# Nanobody substitutions against an NADPH-dependent FMN reductase-like protein

The target is a bacterial NADPH-dependent FMN reductase-like domain-containing protein.

Target sequence: MQKIEILIGSPRKRGNTFSLAEMLIQNLDKEKTISDTTYLYDFEIKPCNDCRACKKGKMECVIDDDMKEICQRLENSDIIIIGTPIYWFGPSAKTKLMLDRFRPYFANKKLAGKMASLLLPSGTGKPDCDLTIEMFKRSFEALGIKYIGAVTAKAFDIGEAGKDKNAIASIVELSAQIN

Starting nanobody, numbered sequentially along the chain: EVQLLESGGGLVQAGDSLRLSCAASGRTPSLNWMGWFRQAPGKEREFVAAIQLDFGTTYYADSVKGRFTISRDNAKNTVYLQMNSLKPEDTAIYYCAAGTSWTYYLSSSSGWKSYWGQGTQVTVSS

Folding the sequences together gives this model.
């Protein structure tokens, strides 16, 4: 059983980011995969404060917040799916807060060898996503995580991601890499 | 916190059907799954069925596949276990469980963001 952690970085629980995740899950083989969903806006994630405590000792972040639970979910997974709307050509603020808190993983390598993919709804689709994709690709490389692609969708209003035929095709292709 | 209330247990004959309910109340963090475990006298607690709340994916123990069906009513924060073709071997205390991460396998000793009901007795006579 491959374990999939799906992180929803949208403030809307039932928006286009969720719709892309739902499409992916519907294309996964439930005999081979099991998944969890984490809604980042339900969690308290304080900013990294550059204390560098995570470079020594246990190589863990010393901030006592909900990022501890998110870390446990990530470390237990085989595949990490990060879904976020595109805000000003980047991920949502909560998604970026989470990414900044991955700093211990550079030292302890606990995410190395895992696979990761992105689900990126945006107002104009793929042209809005290139900077966000590059940021995540470089972040994954630094952490030893294998990037396995992104699904982009032109989706401004709720429900529009499910109508993007290119996004549907990308979901099928991604699911084939996971199954 | 989350409180789980089971109902629907009882005494039935072999071959009968029974429907268990579990209602979640209180402040519900982002629950990911709800499900059922059972414990027969002198045995360890075992998994029966689970449903992922967001996507509706269901999982069953081999011993109950084809006989038991788990379903949900998200508007009422309730899951159901429809138990058909009951056997004396299904006699147990049935516990509702819920949690914020399904990819962690639940055990009777697991405490990580898991919530448990008090149990309801199901007795199947021959």

All structures here were computed, and every statement about binding is a prediction from a modeled interface rather than a measurement.

## Around the target's Ile34–Tyr39 strand

The first mutant was Gln52Asn/Thr103Pro. In the binder's CDR2, Gln52 hydrogen-bonded to the backbone of target Ser35. In CDR3, Thr103 lay against target Lys3 and Ile34 through Asp36, and hydrogen-bonded to Asp36 and Asn76. The pair was expected to weaken the complex, and the starting design remained the current lead. No reliable pose emerged. Proline lacks both a backbone NH and a hydroxyl, making it a plausible cause, but this mutant could not separate the substitutions.

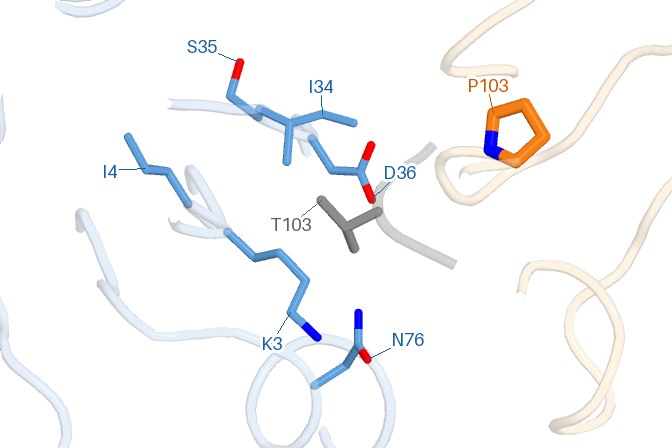
Thr103Pro laid onto the earlier pose near target Lys3, Asp36 and Asn76, with the old side chain gray, the new one orange and target residues blue. In every panel, a dashed line is a polar contact in that particular model; the description keeps to bonds found in a majority of the models.

Asp54Ser/Trp112Lys replaced CDR2's Asp54, which touched and hydrogen-bonded to target Tyr39, and CDR3's Trp112, which rested on target Glu69 and Gln72. The predicted verdict was improved binding, and this mutant became the current lead. Ser54 kept the Tyr39 bond and packed against target Thr37, while Lys112 made no lasting contact. Shedding a negative charge near the target's acidic residues may have helped, though neither substitution could be credited alone.

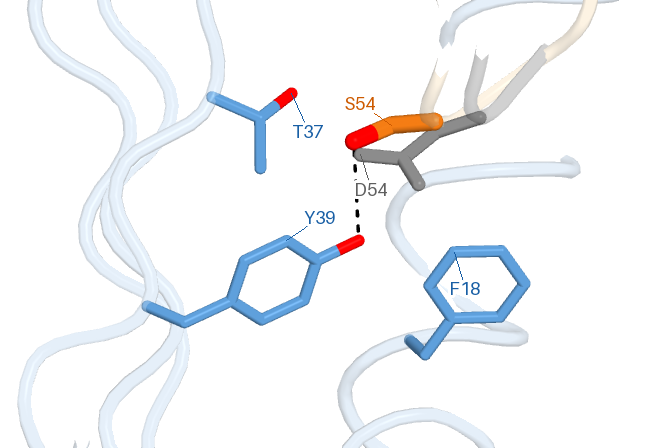
Asp54Ser beside target Phe18, Thr37 and Tyr39.

Tyr59Ile/Ser101Leu altered CDR2's Tyr59, which leaned on target Ile34, and CDR3's Ser101, which hydrogen-bonded to target Asp36. After these substitutions, the binder was predicted to bind far more loosely, and both were dropped. The model could not place it confidently. Leucine cannot supply serine's hydrogen bond and isoleucine lacks tyrosine's flat ring, so either might have been responsible.

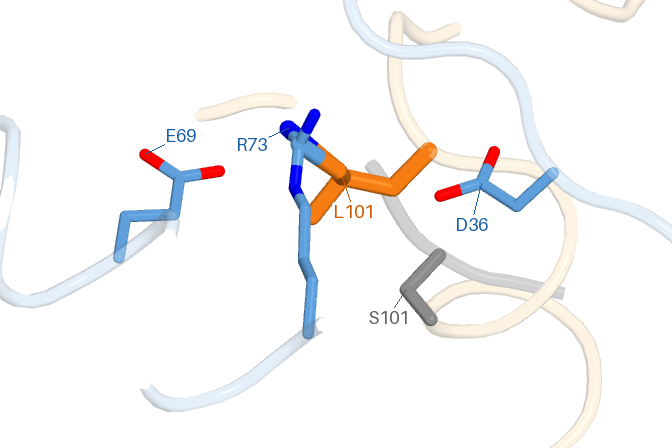
Ser101Leu near target Asp36, Glu69 and Arg73.

Thr103Pro/Lys112Trp changed Thr103, still bonded to target Asp36 and Asn76, and restored tryptophan in place of Lys112, which had no steady partner. The computed binding outlook was strongly negative, so the current lead stayed. The pose was again uncertain. Because the starting design had docked with Trp112, suspicion fell mainly on the proline, which probably disrupted the loop's hydrogen bonding to the strand.

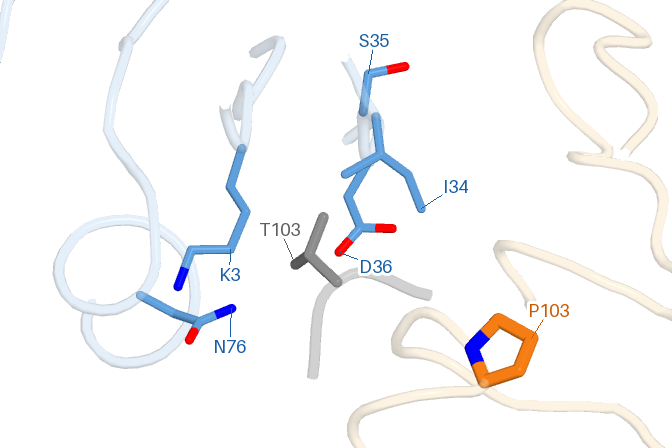
Thr103Pro laid onto the earlier pose beside target Lys3, Ile34, Ser35, Asp36 and Asn76.

## The target's Phe18–Ile25 helix and nearby Tyr39

Phe55Met/Tyr104Lys replaced two aromatic residues. CDR2's Phe55 sat against Phe18, Ala21, Glu22 and Ile25 of a target helix, as well as Thr37. CDR3's Tyr104 lay along target Gln72, Arg73 and Asn76, bonding to the backbone of the first two. On this prediction, the pair would make binding much weaker, and it was discarded. No dependable pose was found. Both rings gave way to flexible chains, and a lysine near target Arg73 might also have been repelled.

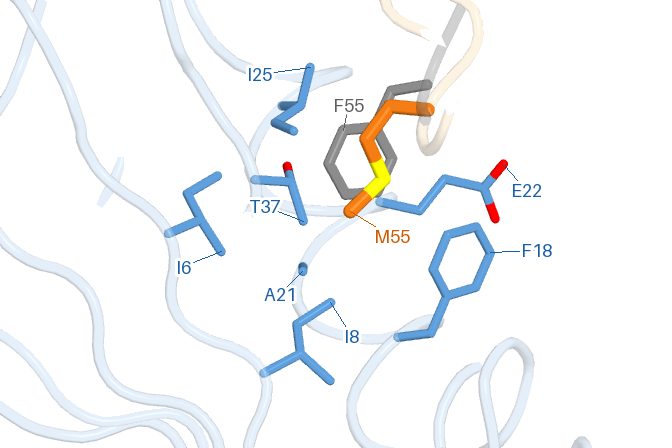
Phe55Met among target Ile6, Phe18, Ala21, Glu22, Ile25 and Thr37.

Ser54Arg put a long, charged side chain where binder Ser54 touched target Thr37 and bonded to Tyr39. It was expected to weaken the complex greatly and was not kept. With no trustworthy pose, the reason could only be inferred: a site that had accommodated aspartate and serine probably lacked room for arginine.

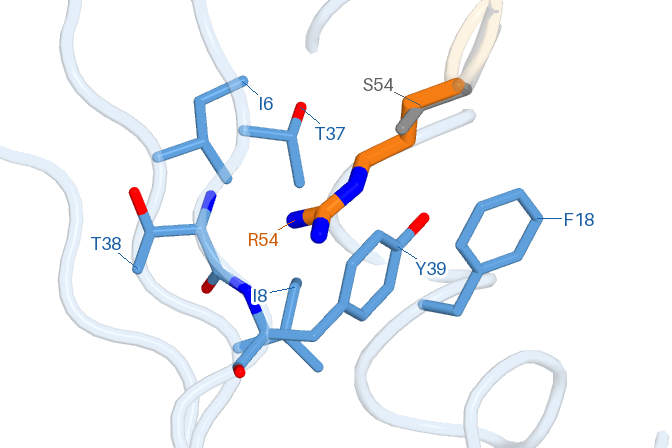
Ser54Arg laid onto the earlier pose near target Phe18, Thr37 and Tyr39.

Ser54Ala removed the hydroxyl that bonded to target Tyr39. The predicted verdict was essentially unchanged binding, and the current lead retained serine. Ala54 still touched target Thr37 but lost the hydrogen bond, suggesting that small size mattered more here than that bond did.

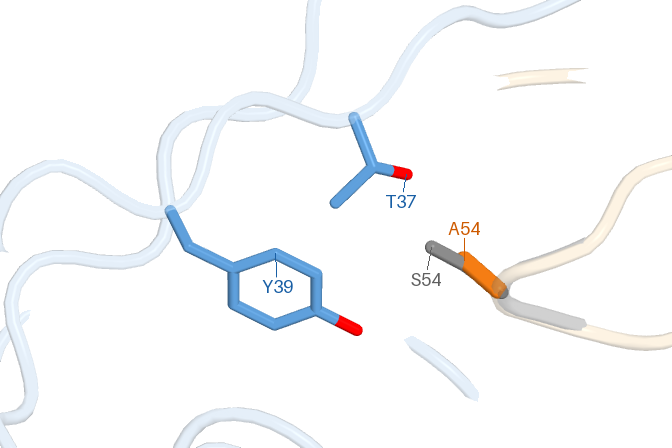
Ala54 replacing Ser54 beside target Thr37 and Tyr39.

Phe55Leu changed only the binder ring that lay against the target helix and Thr37. After this substitution, the binder was predicted to bind much more loosely, so Phe55 stayed. The complex no longer had a well-defined pose. Leucine is also hydrophobic, so the patch apparently needed phenylalanine's size or flat shape as well.

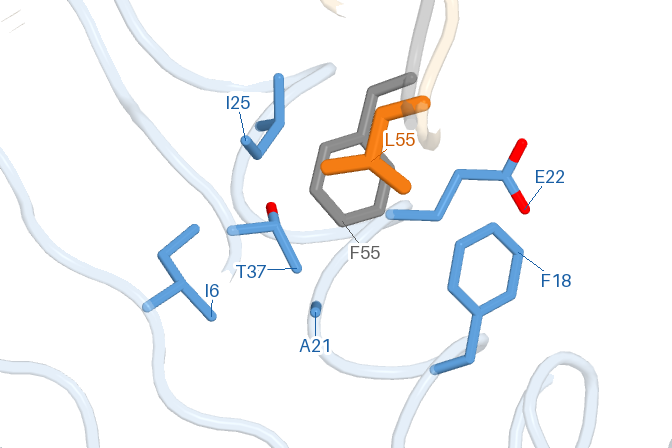
Phe55Leu facing target Ile6, Phe18, Ala21, Glu22, Ile25 and Thr37.

## CDR2 and CDR3 near target Lys30, Ser35 and Asn76

Tyr59Phe took the hydroxyl off the binder ring that rested on target Ile34. The computed binding outlook was about neutral, and the substitution was not adopted. Phe59 had no persistent contact. In CDR1, however, Arg27 gained a salt bridge to target Asp66, Pro29 met target Asp42, and Ser30's backbone bonded to target Arg73. These gains may have offset the loss.

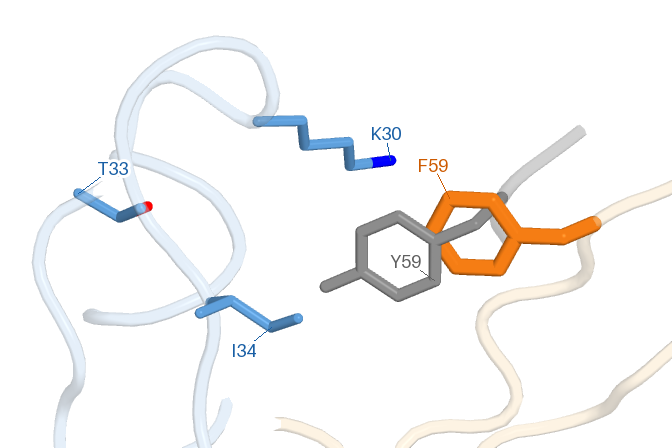
Tyr59Phe near target Lys30, Thr33 and Ile34.

Ser107Met replaced a CDR3 serine that hydrogen-bonded to target Asn76. On this prediction, it would make binding far weaker, and the current lead stood. No convincing pose resulted. Methionine probably both forfeited the bond and crowded a spot suited to a small polar residue.

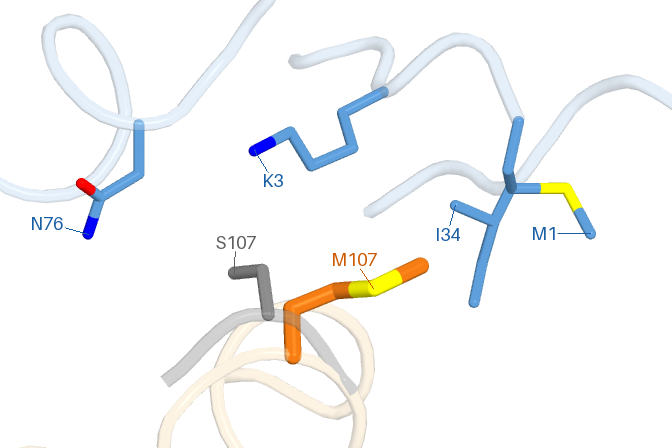
Ser107Met near target Met1, Lys3, Ile34 and Asn76.

Gln52Asn was next tested alone, shortening a binder side chain that now only grazed target Ser35. It was expected to strengthen the complex and was carried into the current lead. Asn52 hydrogen-bonded to the Ser35 backbone, and binder Phe55 gained contact with target Ile6. The shorter amide seemed to fit the distance to the strand better. Although the background differed, this further implicated the proline in the first mutant.

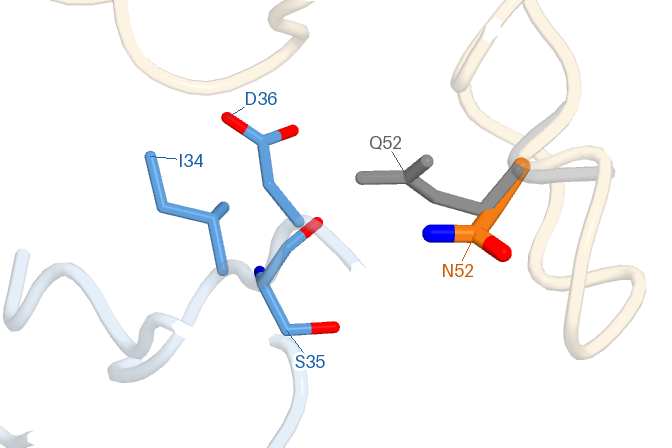
Gln52Asn beside target Ile34, Ser35 and Asp36.

Thr57Lys changed a CDR2 threonine that lay against Lys30, in a target loop. The predicted verdict was sharply reduced binding, so threonine was retained. The pose became unreliable, plausibly because the substitution set a long, positive side chain beside another lysine.

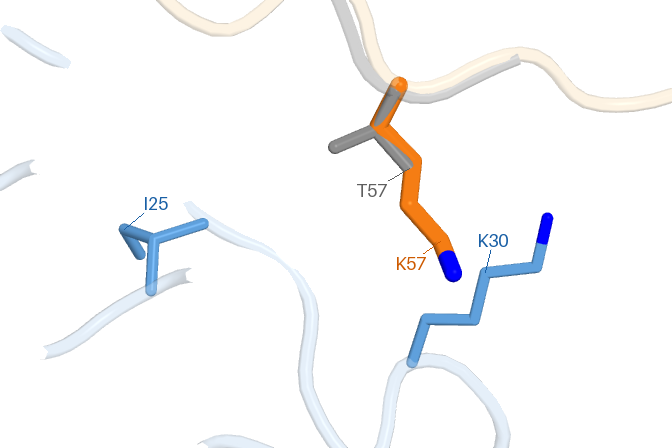
Thr57Lys laid onto the earlier pose near target Ile25 and Lys30.

Ser109Arg replaced a CDR3 serine that only brushed target Asn76. After this substitution, the binder was predicted to bind more tightly, and the mutant became the current lead. Arg109 had no steady partner, and binder Tyr104 lost its packing on Asn76, so the contacts did not explain the gain.

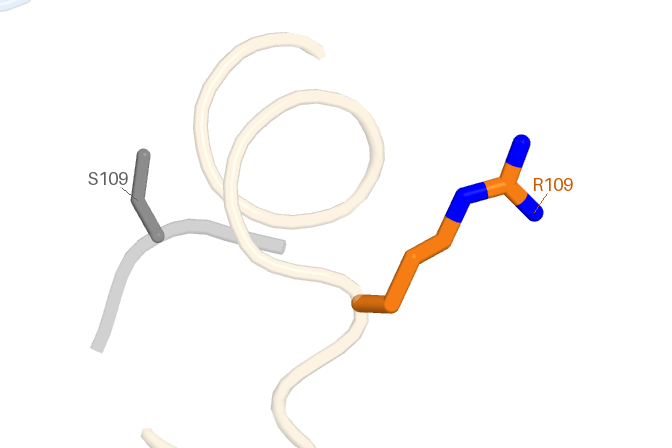
Ser109Arg with the old binder laid onto the new pose and no target residue near enough to draw.

Phe55Ser put a small polar residue in place of the binder ring that now touched target Ile6 as well as the helix. The computed binding outlook was strongly negative, and the mutant was set aside. It could not be docked with confidence. As with leucine, the replacement probably left this largely hydrophobic patch poorly filled.

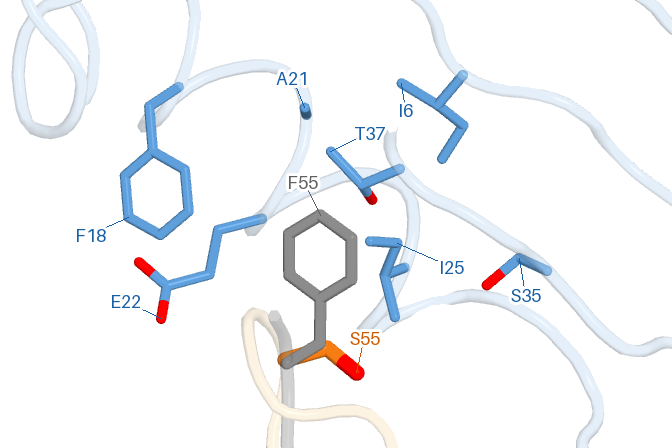
Phe55Ser opposite target Ile6, Phe18, Ala21, Glu22 and Ile25.

## CDR1 and the start of CDR3

Pro29Phe/Gly99Ala changed CDR1's Pro29, which scarcely reached target Asp42, and CDR3's Gly99, which had no regular contact. On this prediction, the pair would make binding much stronger, and both substitutions entered the current lead. Phe29 packed on target Asp42 and Phe43, while Ala99 still had no steady partner. Binder Arg27 gained a salt bridge to target Asp66, and binder Trp33 met target Ile34 and bonded to Asp36. Meanwhile, binder Ser101 lost its bond to Asp36, and Thr103 its packing on target Lys3 and Ile34. The new ring may have extended the interface and alanine may have stiffened CDR3, but their contributions were not separated.

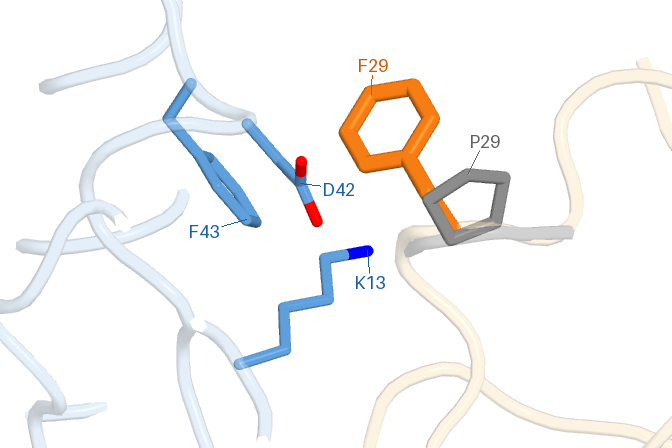
Pro29Phe near target Lys13, Asp42 and Phe43.

Asn32Ile/Ser101Glu replaced CDR1's Asn32, which touched target Asp36 and Thr37 and bonded to the Thr37 backbone, and binder Ser101, now only just reaching Asp36. The pair was expected to weaken the complex severely and was rejected. No credible pose remained. Isoleucine's side chain cannot hydrogen-bond, and glutamate might have repelled Asp36, so either could have done the damage.

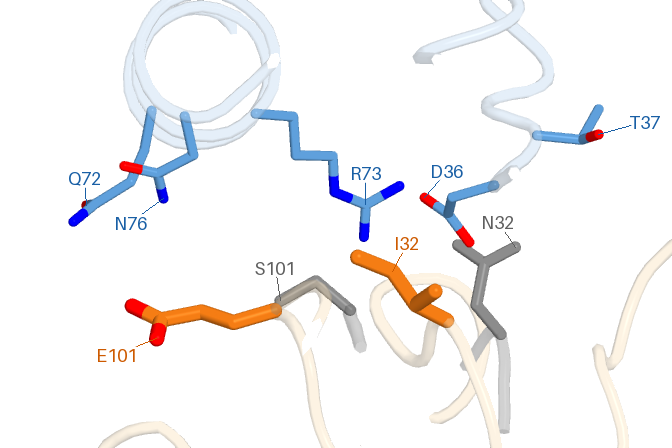
Asn32Ile/Ser101Glu near target Asp36, Thr37, Gln72, Arg73 and Asn76.

## What the predictions favor

The best design carried Pro29Phe/Gln52Asn/Asp54Ser/Gly99Ala/Ser109Arg/Trp112Lys. Its interface was modeled with confidence, and it was predicted to bind far better than the starting nanobody.

Final sequence: EVQLLESGGGLVQAGDSLRLSCAASGRTFSLNWMGWFRQAPGKEREFVAAINLSFGTTYYADSVKGRFTISRDNAKNTVYLQMNSLKPEDTAIYYCAAATSWTYYLSSRSGKKSYWGQGTQVTVSS

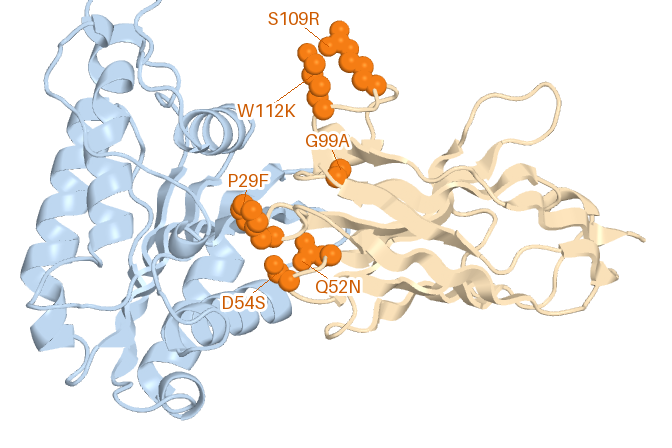
The final complex, with the target pale blue, the binder pale orange and side chains that differ from the start shown as orange spheres.

The predictions favored phenylalanine at binder position 55, against target Ile6 and the Phe18–Ile25 helix, with serine or alanine next door at 54. Along the target strand they favored hydrogen-bonding partners: Asn52 for the Ser35 backbone, Asn32 for the Thr37 backbone, and Trp33 and the Trp102 backbone for Asp36. Binder Thr57, Thr58 and Tyr59 met target Lys30, although the Tyr59 hydroxyl had seemed dispensable in an earlier lead. In CDR1, the best design placed Phe29 on target Asp42 and Phe43, and Arg27 against Asp66 and Glu69. It also held Ala99, Arg109 and Lys112, none with a steady target contact.

The predictions disfavored arginine at binder position 54, leucine or serine at 55, lysine at 57 and methionine at 107. Proline at 103, leucine or glutamate at 101, isoleucine at 32 or 59, methionine at 55 and lysine at 104 also warranted caution, though each was tested only alongside another substitution.